Side-chain replacements in a nanobody against a Brevundimonas copper-binding protein

This site on a copper-binding protein from Brevundimonas mixes exposed methionine, valine and tryptophan side chains with acidic loops and helix. A binder must cover the nonpolar surface while leaving nearby carboxylates and backbone groups either solvated or paired. All structures and binding outcomes here are computational estimates, and none has been measured.

Target sequence: MLKILAATALTAVLLAGPAAAQSAGGAAIVAEQLDAATSEMGLTAGARVTGRLAADRSQMVNIQAPGGTTWFIGVCDERCRDLDLIVRDASGREVGRDEAVDDVPVVMVETTAGTYTVEVSMADCAGECHWGVGVFR

Starting nanobody: EVQLVESGGGLVQPGRSLTLSCAASGFTVRNSYMGWYRQAPGKQRELVAAINNDQIYYADSVKGRFTISRDNAKNSIYLQMNSLRPEDTALYYCARGERSSSLKLYMYWGQGTQVTVSS

Numbering is sequential along each chain and follows no antibody scheme. Each mutant alters the working design, meaning the best nanobody so far.

1. Modeled together, Q to L at position 55, I to F at 56 and R to N at 96 appear to impair binding severely. No reliable complex emerges. Binder Q55 originally lies against target V107 and M108 and hydrogen-bonds to the M108 backbone, while I56 and R96 offer little direct contact. Leucine lacks glutamine's amide, but any of the replacements could be responsible.

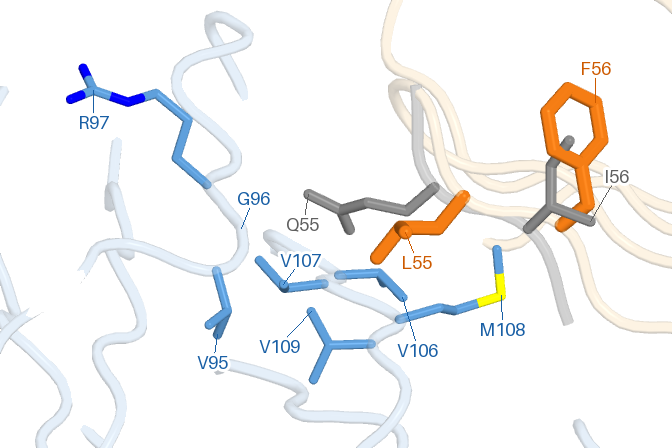
Q to L at 55 and I to F at 56 near target V107 and M108, with old side chains gray, new ones orange and target residues blue. Dashes in these pictures mark polar contacts in a single prediction; the description keeps to bonds found in a majority of the models.

2. Introducing K to T at position 104 and Y to A at 106 leaves predicted affinity about the same, and neither is kept. Both CDR3 positions only graze the target helix, 104 near Q33 and 106 near E40, which may explain why smaller side chains suffice.

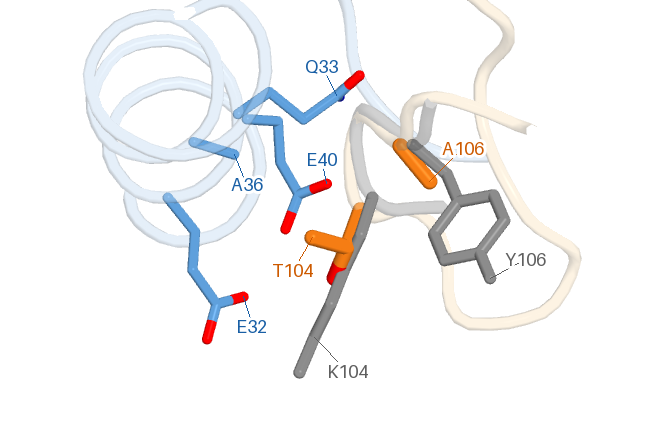
K to T at 104 and Y to A at 106 beside target Q33, A36 and E40.

3. The combination of Q to M at position 55, E to Q at 98 and Y to K at 106 is computed to be binding-neutral and is set aside. Binder Q98 and K106 only skim the target. M55 still rests on target M108 but forms no backbone hydrogen bond, suggesting that this bond is dispensable here.

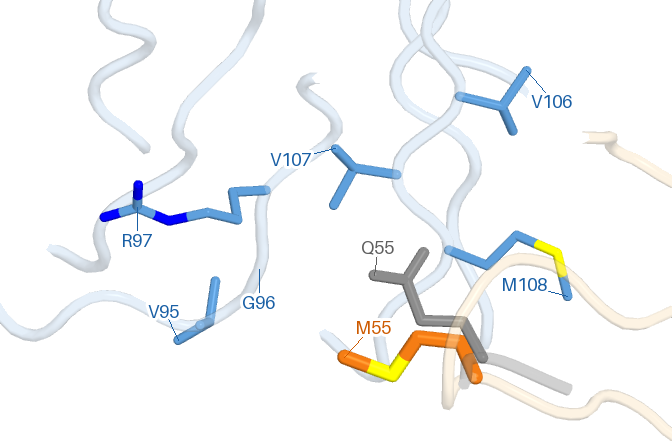
Q to M at 55 near target V107 and M108.

4. Relative to the working design, N to E at position 52 with E to Y at 98 is predicted to strongly disfavor complex formation. The binder finds no dependable placement. Its N52 normally hydrogen-bonds to target D98 and the V106 backbone, so glutamate probably sets acid against acid, although the tyrosine may also contribute.

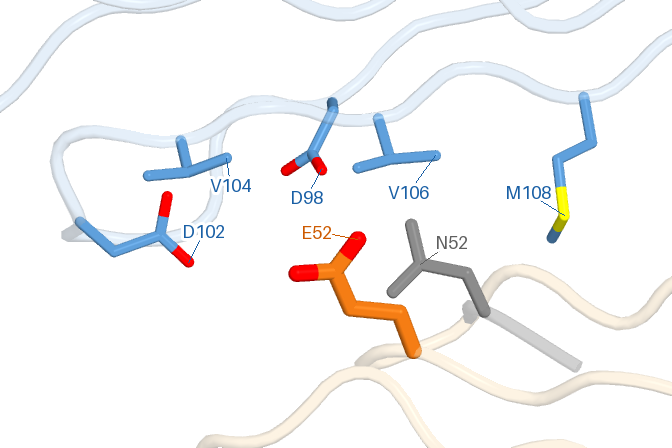
N to E at 52 near target D98 and V106.

5. In the model, S to P at position 100 appears to impair binding. Neither residue holds a steady target contact. Elsewhere, binder Y33 loses target V106 while binder L105 gains target M41, so proline may act indirectly by constraining CDR3.

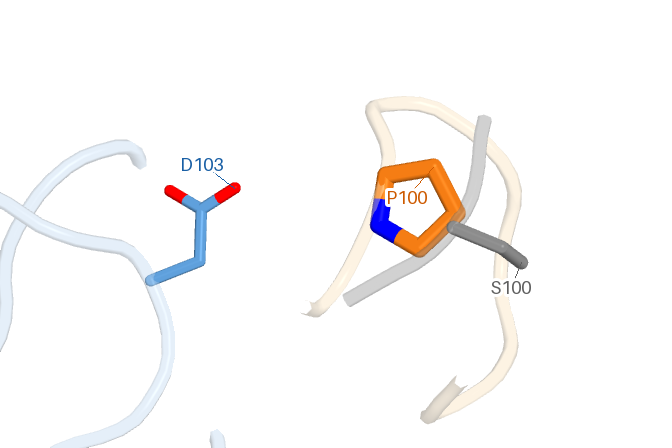
S to P at 100 near target D103.

6. Introducing E to D at position 98 increases predicted affinity, and this mutant becomes the working design. Neither acid engages the target consistently, though binder L105 shifts from target V104 to M41. The contacts do not explain the gain.

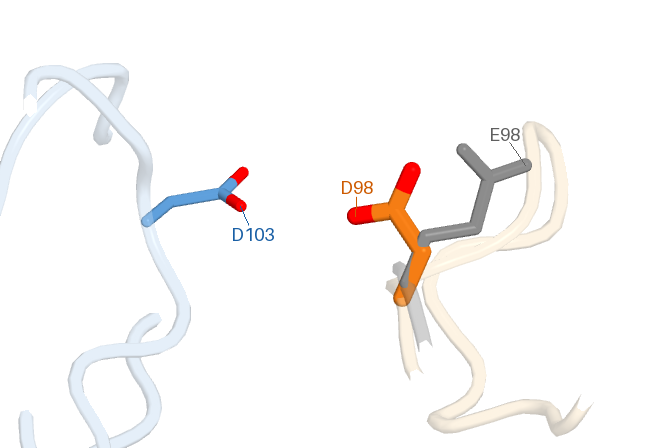
E to D at binder position 98 near target D103.

7. N to S at position 31 with K to T at 104 is a predicted gain for binding, and both are carried forward. Binder residue 31 still brushes target A100 and D102, T104 lightly meets target Q33 and A36, and binder R99 loses its packing on target V104. These changes offer no clear cause, and neither replacement can be credited alone.

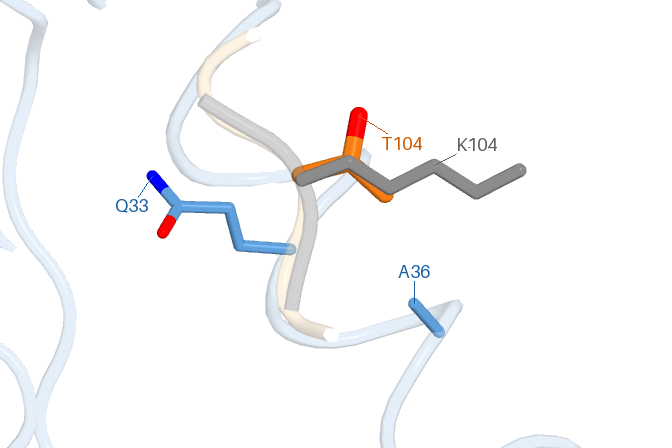
K to T at 104 beside target Q33 and A36.

8. Together, Q to L at position 55, Y to D at 57 and M to Y at 107 are expected to strongly disfavor complex formation. No credible bound arrangement results. In the working design, Y57 covers target T69 and W71, and M107 lies on target E40 and M41. Aspartate would remove an aromatic surface, tyrosine might crowd the helix, and leucine cannot reproduce the hydrogen bonds of binder Q55, but these effects are not separated.

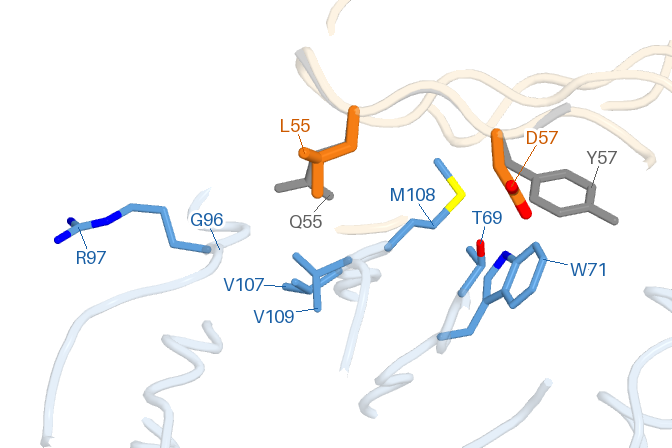
Q to L at 55 and Y to D at 57, overlaid on the earlier pose near target T69, W71 and M108.

9. Modeling S to L at position 31, N to E at 52 and M to V at 107 indicates greatly impaired binding, with no trustworthy pose. As in mutant 4, binder E52 would face target D98, making repulsion plausible. The shorter valine may also forfeit packing on target E40 and M41.

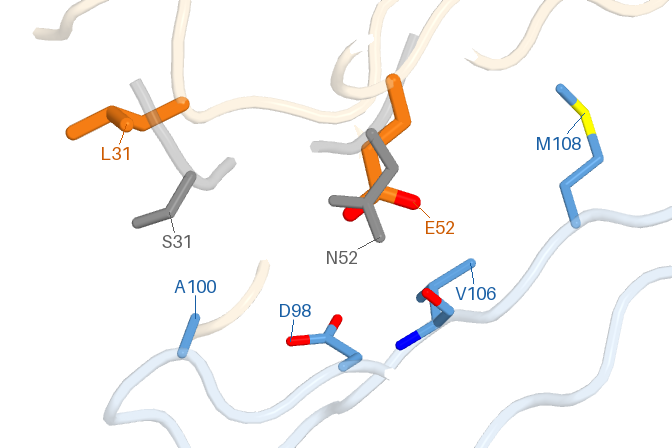
N to E at 52 and S to L at 31 near target D98, A100 and V106.

10. Introducing S to T at position 31, Y to F at 57 and Y to L at 106 raises predicted affinity, and all three enter the working design. Binder T31, with its added methyl group, now packs against target A100. F57 keeps the ring contact with target T69 and W71, and L106 stays marginal near target E40. This mutant alone cannot apportion the gain.

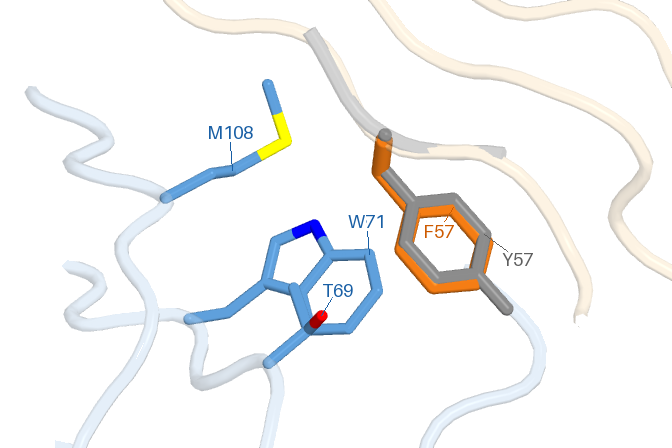
Y to F at 57 beside target T69 and W71.

11. T to S at position 31 with F to Y at 57 is about binding-neutral in the prediction, so the working design stands. Packing on target A100 fades, while either ring covers target T69 and W71. Because these reversions cost so little, binder L106 is the likelier source of the preceding gain, although its sparse contact does not show why.

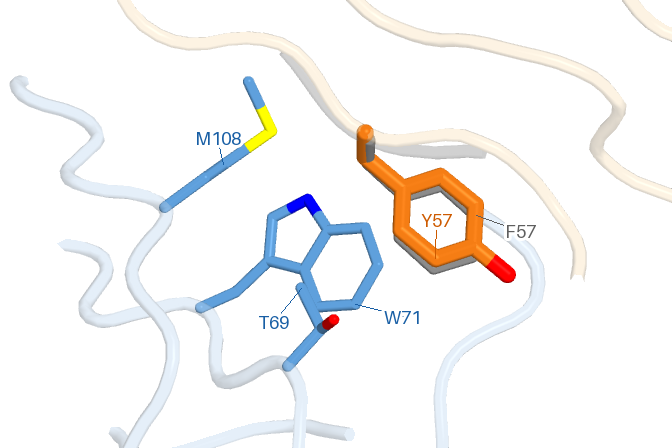
F to Y at 57 beside target T69 and W71.

12. Against the working design, L to T at position 106 with M to L at 107 is computed to disfavor the complex sharply. L107 still contacts target E40 and M41, but its backbone hydrogen bond to E40 is absent. Binder Y37 also loses its hold on target M41, and binder Y33 its hydrogen bond to target W71. Branched leucine may seat differently from flexible methionine and disturb its neighbors.

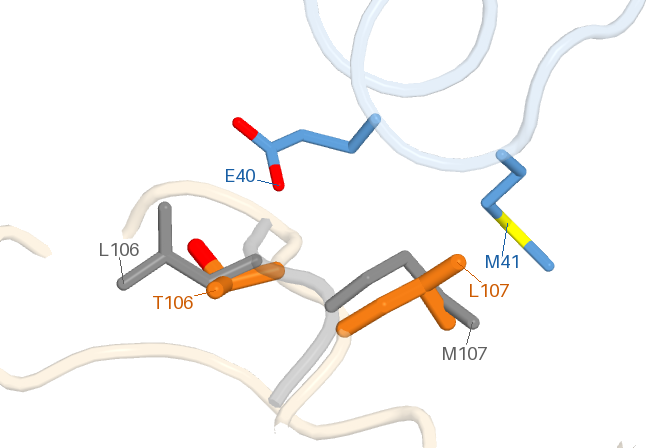
M to L at 107 and L to T at 106 beside target E40 and M41.

13. As modeled, R to N at position 99, L to W at 105 and L to N at 106 appear to damage binding heavily, leaving no convincing complex. Binder R99 normally forms a salt bridge with target D103 and hydrogen-bonds to the backbone of target C76, D77 and C80. Asparagine lacks both the charge and the reach. Tryptophan may also be too large where binder L105 meets target Q33, A37 and V104.

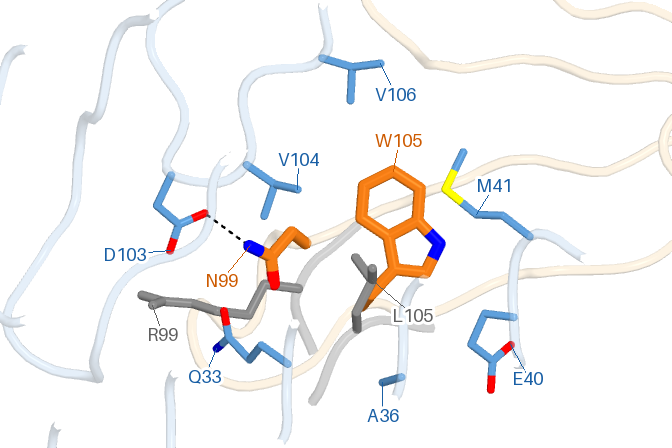
L to W at 105 and R to N at 99 near target Q33, D103 and V104.

14. Introducing Q to K at position 55 and F to Y at 57 greatly lowers predicted affinity, and the binding mode becomes uncertain. Tyrosine is tolerated in mutant 11, which implicates lysine. Binder Q55 bonds to the backbone of target R97 and M108 and lies against V107 and M108, where a charge may be costly to bury.

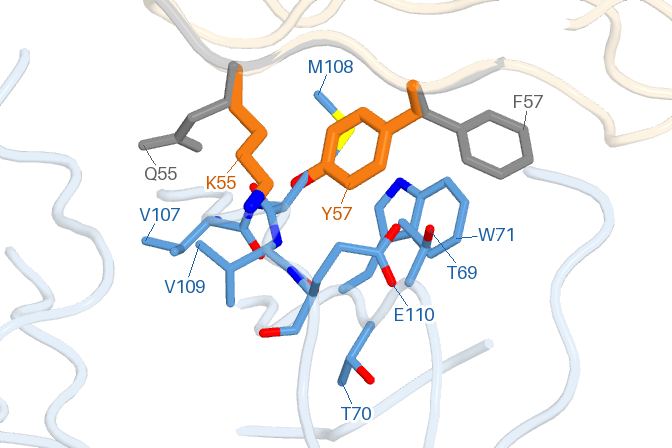
Q to K at 55 and F to Y at 57, overlaid on the earlier pose near target W71, V107 and M108.

15. L to N at position 105 with L to Y at 106 is a large predicted loss for binding. N105 gives up leucine's contacts with target Q33, A37 and V104, and the binder shifts, bringing Y106 onto target M41 and V104. Since earlier working designs carry Y106, losing the nonpolar side chain at 105 is the more probable cause.

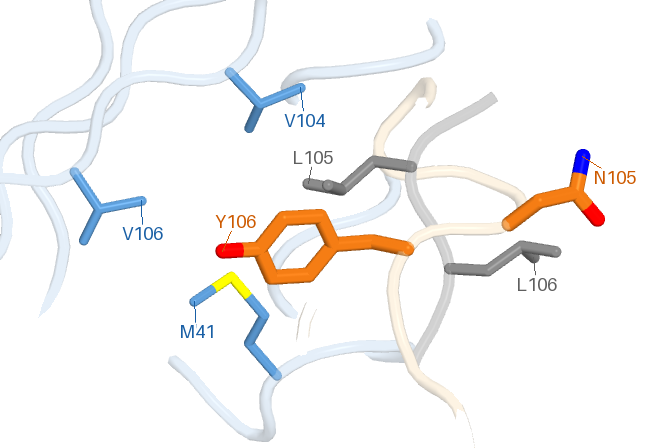
L to N at 105 and L to Y at 106 near target M41 and V104, with the old binder overlaid on the new pose.

16. Relative to the working design, F to Y at position 57 with M to L at 107 is predicted to strongly disfavor complex formation. Both positions keep their packing partners, but the backbone hydrogen bond to target E40 disappears again. Binder T31 loses target A100, and binder Y33 loses its bond to target W71 and its packing on V106. Taken with mutants 11 and 12, this points to leucine at 107.

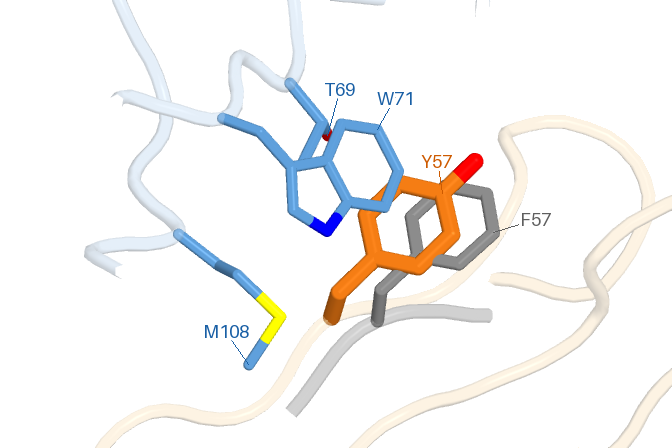
F to Y at 57 near target T69, W71 and M108.

The best design overall is mutant 10, which has a confidently modeled interface and is predicted to bind far better than the start. It differs from the start by T31, F57, D98, T104 and L106.

Final nanobody: EVQLVESGGGLVQPGRSLTLSCAASGFTVRTSYMGWYRQAPGKQRELVAAINNDQIFYADSVKGRFTISRDNAKNSIYLQMNSLRPEDTALYYCARGDRSSSLTLLMYWGQGTQVTVSS

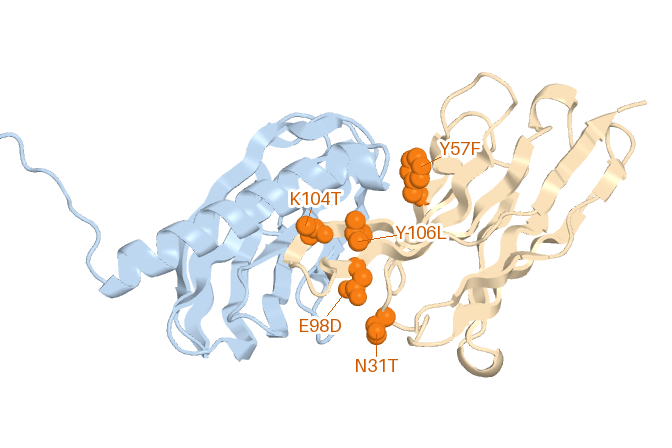
The final complex, with the target pale blue, the binder pale orange and side chains that differ from the start as orange spheres.

The predictions favor a binder that covers target M41, W71 and M108 with aromatic and nonpolar side chains, supplied by Y33, Y37, L47, A50 and either phenylalanine or tyrosine at 57. Along the target helix, they favor leucine at binder position 105 and methionine at 107. The polar surface is best met by neutral amides at 52 and 53 facing target D98, and by arginine at 99 reaching target D103 and nearby backbone. Position 55 suits an unbranched, uncharged glutamine or methionine. Aspartate at binder position 98 and probably leucine at 106 help without an evident contact to explain it.

The predictions disfavor proline at 100 and, on evidence from combined replacements, an acid at 52, lysine at 55, a small polar residue at 105 and even the conservative leucine at 107.